# Replacements in a nanobody designed against a mycobacterial DUF732 protein

The target was a DUF732 domain-containing protein from Mycobacterium.

Target sequence: MSCVKWLATSVILLAAALQFATPASADQTDDDFLAALKKHGIVFANRDAAIATGHRVCTGLDADQTPANLVLSLVKDTDLSAHVAGYFFGAAVNSYCPQYRPDTP

Starting nanobody, numbered sequentially along the chain: QVQLQESGGGLVQAGGSLRLSCAASGRVFGILQEGWFRQAPGKEREFVAAINVFVGRTYDADSVKGRFAISRDNAKNTVYLQMNSLKPEDTAVYYCAASFGVRSKFRGMKANYWGQGTQVTVSS

A model of the two together, with the target as the first chain:
């Protein structure tokens, strides 16, 4: 009775830990992204719109779109200036697709 | 797929008020612009008002400026059109629209999704 209970408990805890880790990671990434936008003075009225727009930067890079075209798309799709859209682009890459960060010495 | 559901249309006396609602459901994540258009009998569809969901800025057509106000409840994914000082000329079918891209201000009536429309009739 005791050994069987412990084995079953251990399996349940392992499954629960895997599930919780995935959602918590995504939420923290989003919070860090939004904090970076605020730190750079980027104003947004809707959290979900900001997060979704950040992901579209990365989706565009995955589809071989250039950084210049993606910044232009941000300007067209948001009411941000080109200057602010450039900072937004950098923040989105840093948070959601850091493999696309430019190499810096 | 996004579904847009309008409500709040009806018959109202000139000088009266109505509030239209448009609830968005389905794949609503990433909507960047929402707005209202209208089409009166025998006329082309025209822009009424829009809101940029990202920055929250609103835009009004000159014909409704000072009388209509667009707003959004972000938690409910619902956009509203408050219509005050209604005139018989405001009689039309009002359409809710949504887009994932927005810089055209609904250029050429281009939106990704449209509602079915709600009738507003203003009697003299």
């Amino acid at each position: 009775m005791s050994c069987v209970k412990w084995l079953a408990t251990s399996v349940i805890l392992l499954a629960a830990a895997l599930q919780f880790a995935t959602p918590a990671s995504a939420d923290q990434t989003d919070d860090d992204f939004l904090a970076a936008l605020k730190k750079h003075g980027i104003v947004f009225a809707n959290r979900d719109a900001a997060i979704a727009t950040g992901h579209r930067v990365c989706t565009g890079l995955d589809a071989d779109q250039t950084p210049a075209n993606l910044v232009l798309s941000l300007v067209k799709d948001t009411d941000l200036s080109a200057h602010v859209a450039g900072y937004f682009f950098g923040a989105a890459v840093n948070s959601y697709c850091p493999q696309y960060r430019p190499d810096t010495p | 797929q996004v579904q847009l559901q309008e409500s709040g249309g009806g018959l109202v006396q000139a000088g009266g008020s109505l509030r239209l609602s448009c609830a968005a459901s389905g794949r609503v994540f990433g909507i960047l612009q929402e707005g209202w258009f209208r089409q009166a009998p025998g006329k082309e569809r025209e822009f009424v008002a829009a809101i940029n969901v990202f920055v929250g800025r609103t835009y009004d057509a000159d014909s409704v400026k000072g009388r209509f106000a667009i707003s959004r409840d972000n938690a409910k994914n619902t956009v509203y059109l408050q219509m005050n000082s209604l005139k018989p000329e405001d009689t039309a079918v009002y359409y809710c629209a949504a887009s994932f891209g927005v810089r055209s201000k609904f250029r050429g009536m281009k939106a990704n999704y449209w509602g079915q429309g709600t009738q507003v009739t203003v009697s003299s």

All structures and binding outcomes described here came from a model, and none was measured.

## V to F at position 53 and F to N at position 100

This pair was predicted to be very damaging. In the starting binder, V53 of CDR2 rested against target N46, and F100 of CDR3 made a backbone hydrogen bond to target R56. The mutant could not be placed reliably on the target. A ring at position 53 may have been too bulky, but either replacement could have been responsible.

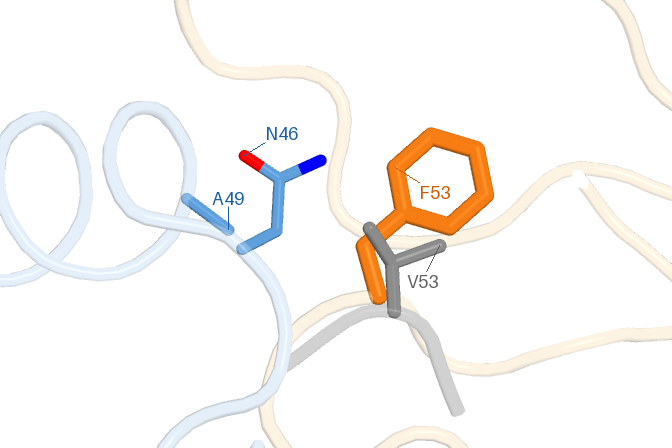
V to F at position 53 beside target N46 and A49, with the old side chain gray, the new one orange and target residues blue. The close-ups each come from a single predicted structure, whose polar contacts are dashed; the text follows the consensus of the predictions, so the two can differ.

## I to N at position 31 and Y to E at position 59

Computed binding went down sharply, and no dependable complex emerged. Binder I31 in CDR1 had only grazed target A49, while Y59 in CDR2 had hydrogen-bonded to target D79. Glutamate would bring a negative charge toward that aspartate, so repulsion was a plausible contributor.

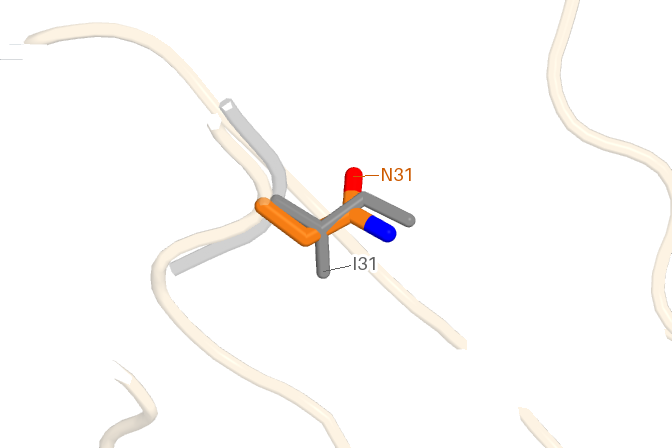
I to N at position 31, with no target residue near enough to draw.

## I to L at position 31

This replacement was predicted to be advantageous, and the mutant became the best design so far. Leucine, which differs from isoleucine only in where it branches, made the same marginal contact with target A49. Elsewhere, binder R103 stopped packing against target K76. These contacts did not explain the gain.

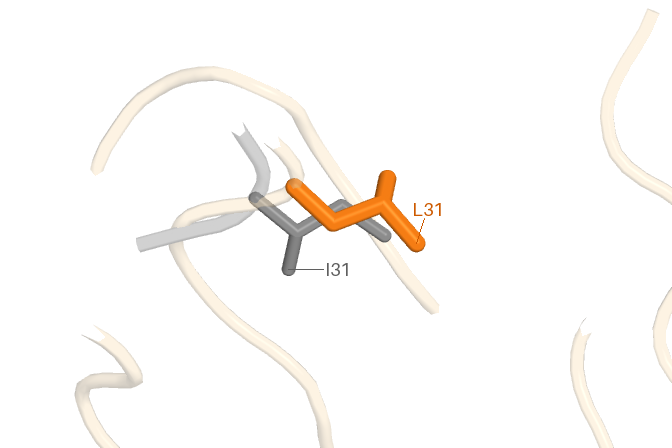
I to L at position 31, with no target residue within drawing range.

## F to S at position 29 and R to K at position 57

The mutant was expected to be a much weaker binder than the best design so far. In CDR1, the F29 ring had covered target D48, I51 and A52, whereas the small, polar serine reached only D48. In CDR2, lysine preserved the salt bridge to target D79. Lost nonpolar packing was the visible suspect, although the lysine may also have had a cost.

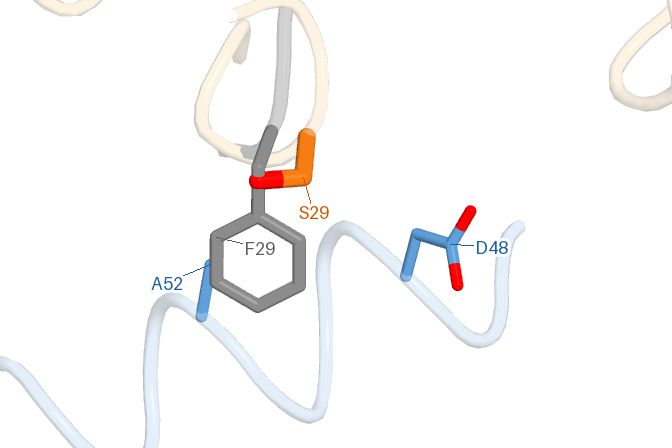
F to S at position 29 near target D48 and A52, with the old binder overlaid on the new pose.

## N to G at position 52 and F to W at position 54

By the model, this CDR2 mutant was far less likely to bind. Binder N52 had hydrogen-bonded to the backbone of target D77. Binder F54 had occupied a largely nonpolar pocket formed by target F44, A49, A50, T78, L80 and F88, with a main-chain hydrogen bond to target A45. The mutant's placement was uncertain; tryptophan may have overfilled the pocket, or glycine may have loosened the loop.

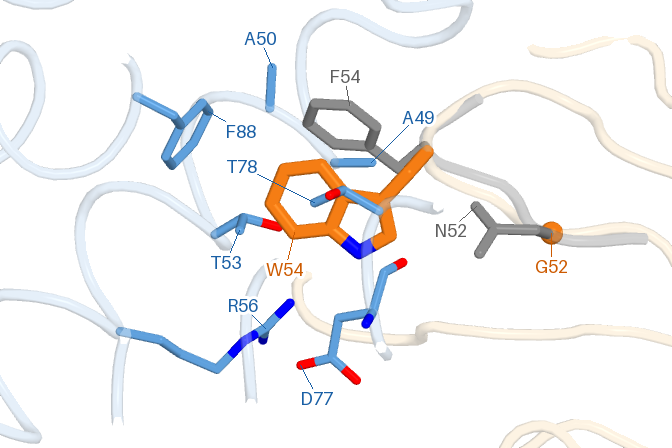
F to W at position 54 and N to G at position 52, overlaid on the earlier pose, near target A49, A50, D77, T78 and F88.

## G to S at position 30 and V to I at position 102

Together these were expected to reduce affinity greatly. G30 in CDR1 had lightly brushed target A52 and R56. V102 in CDR3 had lain against target D77 and made a backbone hydrogen bond to target K76. Both replacements added bulk, but without a trustworthy structure, crowding remained a guess.

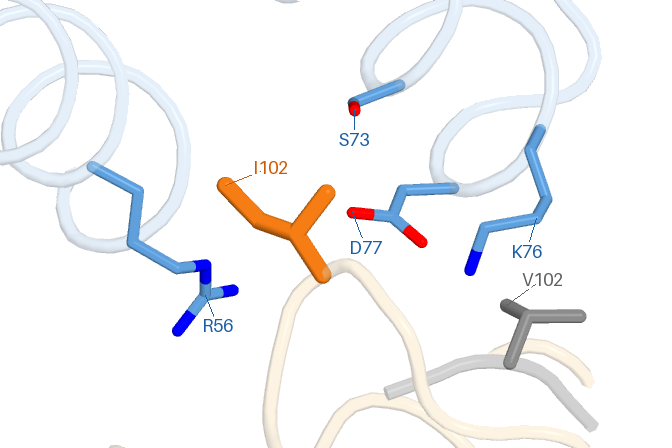
V to I at position 102, superimposed on the earlier pose, with target R56, S73, K76 and D77.

## N to S at position 52 and V to P at position 53

Computed binding fell steeply, and the model found no convincing arrangement. Serine may have been too short to reach the backbone of target D77 as binder N52 had. Proline, replacing the valine that met target N46, restricts the main chain and could have distorted CDR2 just ahead of its pocket-filling residue.

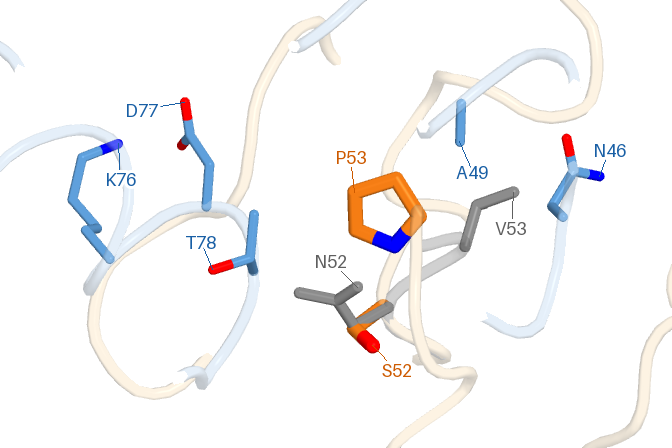
V to P at position 53 and N to S at position 52, set on the earlier pose, near target N46, A49, D77 and T78.

## F to H at position 54 and Y to R at position 59

The model judged this combination severely damaging and left its binding mode unresolved. Histidine is more polar than phenylalanine and probably suited the target's nonpolar pocket poorly. Binder Y59 had by then only skimmed target D79, and any attraction between arginine and that aspartate did not rescue the pair.

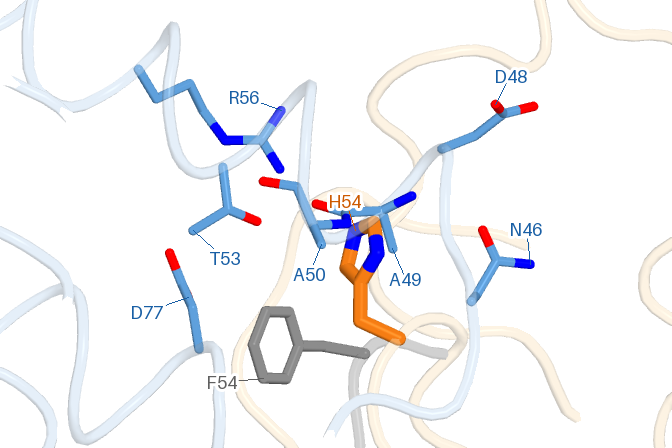
F to H at position 54, overlaid on the earlier pose, with target residues including N46, A49, A50 and T53.

## L to F at position 31 and Y to L at position 59

A much weaker binder was predicted, with no reliable position on the target. Binder L31 and Y59 had made only glancing contacts, with target A49 and D79 respectively. Such light contacts did not account for so large a loss.

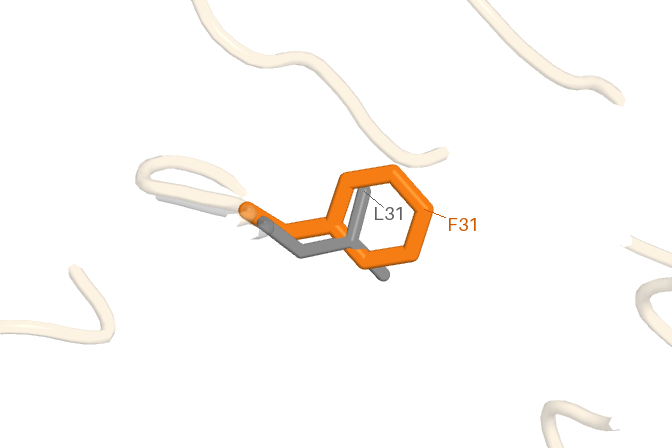
L to F at position 31, with no target residue close enough to show.

## R to K at position 57 and F to H at position 100

These replacements were expected to reduce affinity substantially. Binder K57 again kept the salt bridge to target D79. Binder F100 had been just in touch with target R56, but histidine held no lasting contact, and binder L32 came away from target D77. Both mutants containing K57 fared badly, so charge alone may not have been enough there, though lysine was never tested by itself.

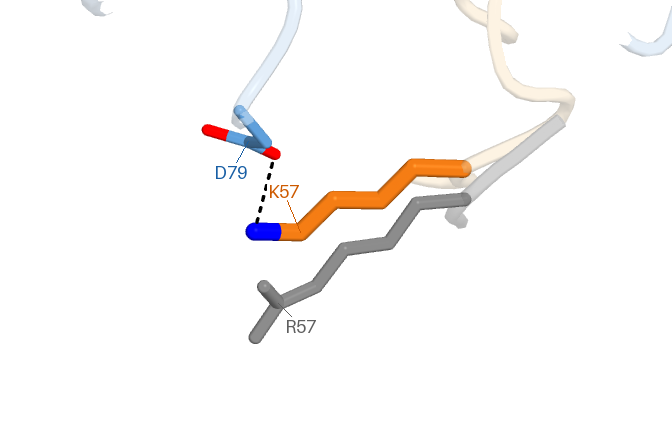
R to K at position 57 beside target D79.

## V to Y at position 102

Computed binding went down with this single CDR3 replacement. Tyrosine lay against target K76 as well as D77, and the backbone hydrogen bond moved from K76 to D77. The broader contact brought no benefit, which suggested that a large ring fitted this spot less well than compact valine.

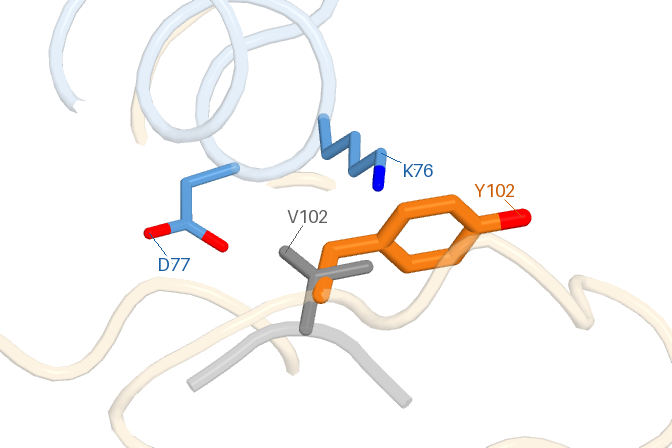
V to Y at position 102 beside target K76 and D77.

## F to W at position 29 and L to F at position 32

This CDR1 mutant was far less likely to bind, by the model. Binder F29 had spread over target D48, I51 and A52, and binder L32 had leaned on target D77. Both new side chains were hydrophobic but larger and may not have fitted, although the complex was too uncertain to show this.

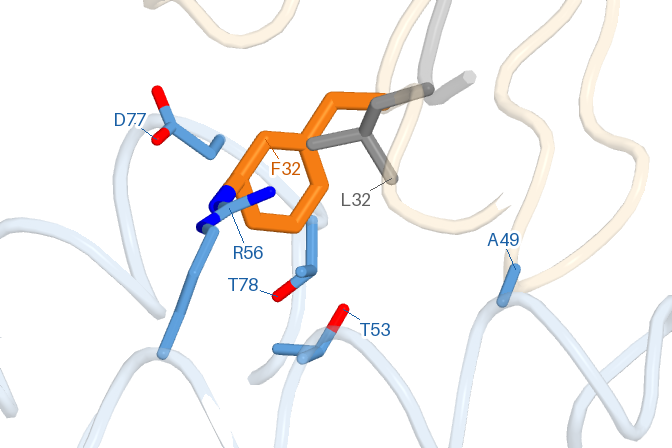
L to F at position 32 among target A49, T53, R56, D77 and T78.

## L to P at position 31 and V to A at position 102

The pair was predicted to be damaging. Binder P31 made no consistent contact, while binder A102 packed against target K76 and made a backbone hydrogen bond to target D77. Binder R103 gained a salt bridge to target D79, but binder F29 lost target D48 and I51, and binder F54 lost target A49. Proline may have shifted CDR1, though its effect could not be separated from alanine's.

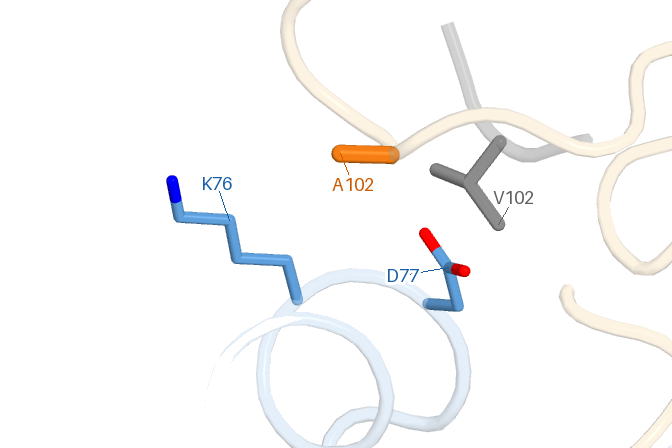
V to A at position 102 next to target K76 and D77.

## N to D at position 52 and V to N at position 55

Predicted affinity dropped heavily, and no credible complex was found. In CDR2, N52 had bonded to the backbone of target D77, and V55 had rested on target D79. Aspartate lacks asparagine's side-chain hydrogen bond donor and may have been repelled by this acidic stretch. Making position 55 polar could have added to the loss.

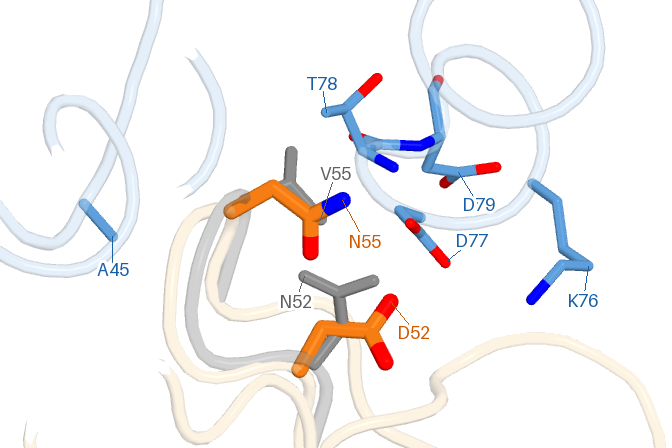
V to N at position 55 and N to D at position 52, superimposed on the earlier pose, near target A45, D77, T78 and D79.

## G to V at position 101 and S to R at position 104

These CDR3 replacements were expected to enhance affinity, and both joined L31 in the best design so far. Neither old residue had held a stable contact. Binder V101 now just reached target D77, binder R104 brushed target K76, and binder F100 regained its backbone hydrogen bond to target R56. Valine may have stiffened the loop, and arginine may have complemented the nearby target aspartates, but neither was tested alone.

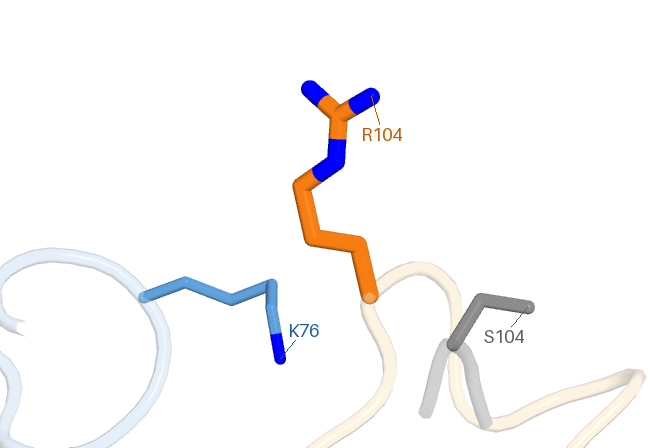
S to R at position 104 beside target K76.

## F to Y at position 54 and F to S at position 100

Computed binding fell far below that of the new best design so far, and the mutant's placement was unreliable. Tyrosine would push a hydroxyl into the target's nonpolar pocket, a likely penalty. Binder F100 had bonded to target R56 through its backbone, which serine retains, although losing the ring might have altered CDR3.

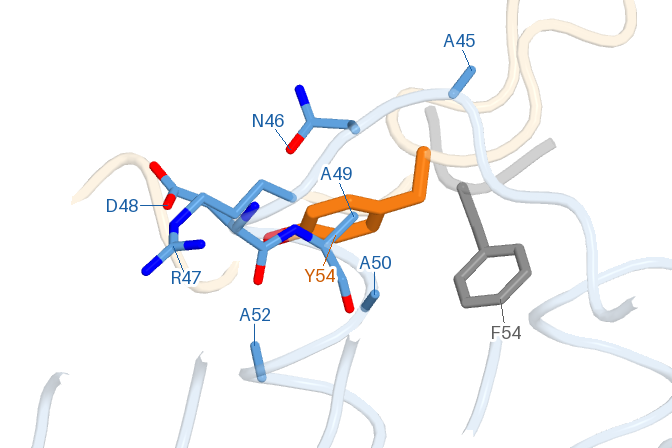
F to Y at position 54, set on the earlier pose, with target residues including A45, N46, A49 and A50.

## F to L at position 54 and S to A at position 99

This mutant was expected to be a stronger binder, and both replacements were carried forward. Binder L54 no longer reached target F88 but kept the other pocket contacts and the main-chain bond to target A45. Position 99 in CDR3 had no persistent target contact before or after.

Other contacts rearranged. Binder N52 moved its hydrogen bond from the backbone of target D77 to that of T78. Binder V101 settled against target D77, and binder V102 formed a main-chain bond with the same residue. Binder L32 and V55 stopped packing against target D77 and D79 respectively. A smaller hydrophobic residue in the pocket may have let the loops seat better, but A99 could also have contributed.

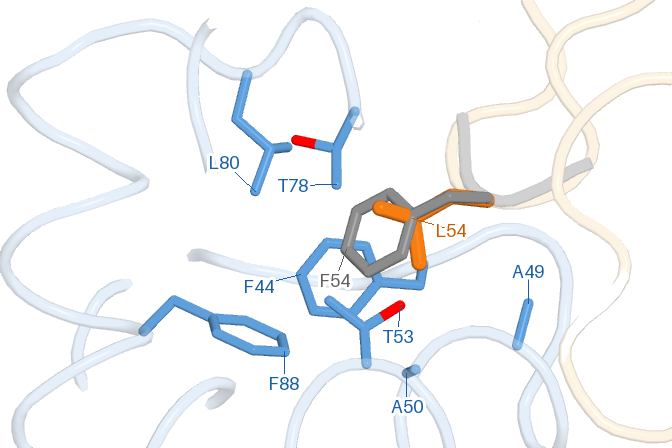
F to L at position 54 among target F44, A49, A50, T53, T78, L80 and F88.

## V to A at position 102

On its own, this replacement was predicted to be highly damaging. Alanine kept both the main-chain bond to target D77 and the packing against target T78, yet binder L32 lost its contact with target A49. Valine's branched side chain may have supported the wider fit, since the local contacts did not explain the drop.

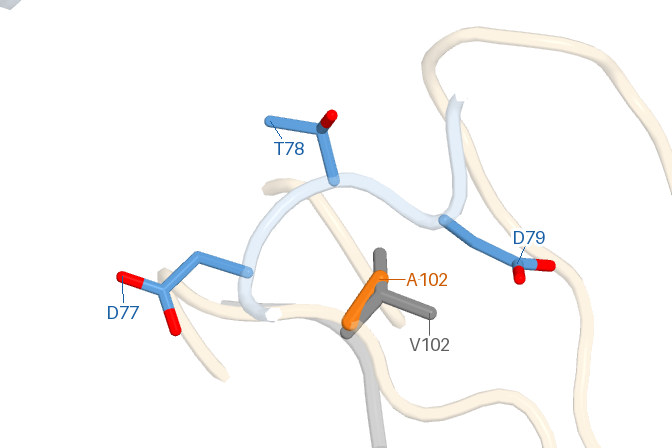
V to A at position 102 beside target D77, T78 and D79.

## V to A at position 102 and G to E at position 108

Computed binding went down relative to the best design so far, though less than with alanine alone. Binder A102 again kept its contacts with target D77 and T78, and neither residue at position 108 in CDR3 engaged the target steadily. Glutamate may have offset part of the loss, but the contacts did not show how.

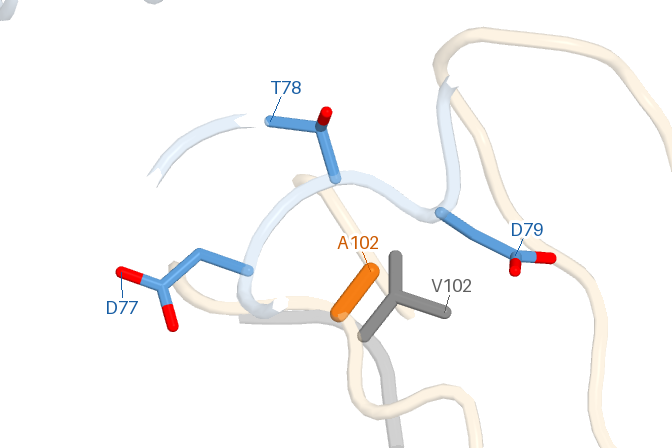
V to A at position 102 in the double mutant, with target D77, T78 and D79.

## The final design and what this target wants

The best design overall combined I to L at position 31, F to L at position 54, S to A at position 99, G to V at position 101 and S to R at position 104. It was expected to be a much stronger binder than the starting nanobody, and its interface was modelled with confidence.

Final sequence: QVQLQESGGGLVQAGGSLRLSCAASGRVFGLLQEGWFRQAPGKEREFVAAINVLVGRTYDADSVKGRFAISRDNAKNTVYLQMNSLKPEDTAVYYCAAAFVVRRKFRGMKANYWGQGTQVTVSS

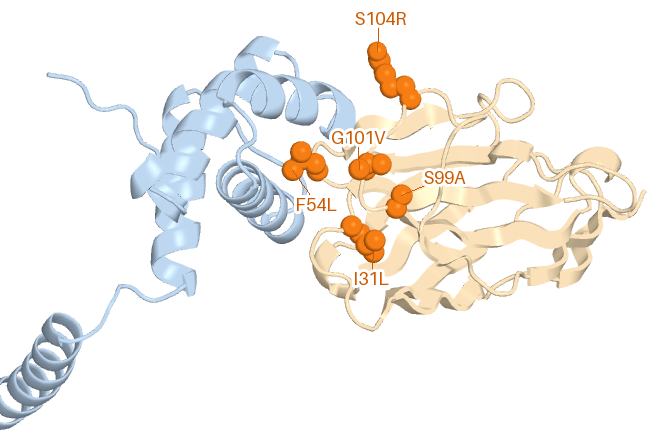
The whole final complex, with the target pale blue, the binder pale orange and the side chains that differ from the start as orange spheres.

The predictions favored hydrophobic side chains of the proper size: leucine at binder position 54 in the pocket of target F44, A49, A50, T78 and L80, and phenylalanine at position 29 over target D48, I51 and A52. Around them, binder L32, V53 and V55 met target A49, N46 and F44 respectively. Leucine was preferred to isoleucine at binder position 31, despite little contact.

Along target K76 to D79, the predictions favored valines at binder positions 101 and 102, flanked by positive charges and hydrogen bond donors. Binder R57 and R104 formed salt bridges with target D79, and binder R103 with target D77. Binder Y59 hydrogen-bonded to target D79, and binder N52 to the backbone of target T78. Elsewhere, the binder's framework N74 bonded to target A45 and N46, and the backbones of binder G30 and F100 to target R56.

The clearest things to avoid, by the model, were alanine and tyrosine at binder position 102, each tested alone. Evidence from paired replacements was less direct, but it argued against larger or more polar rings at position 54, acidic residues at positions 52 and 59, proline at positions 31 and 53, and giving up binder F29, R57 or F100.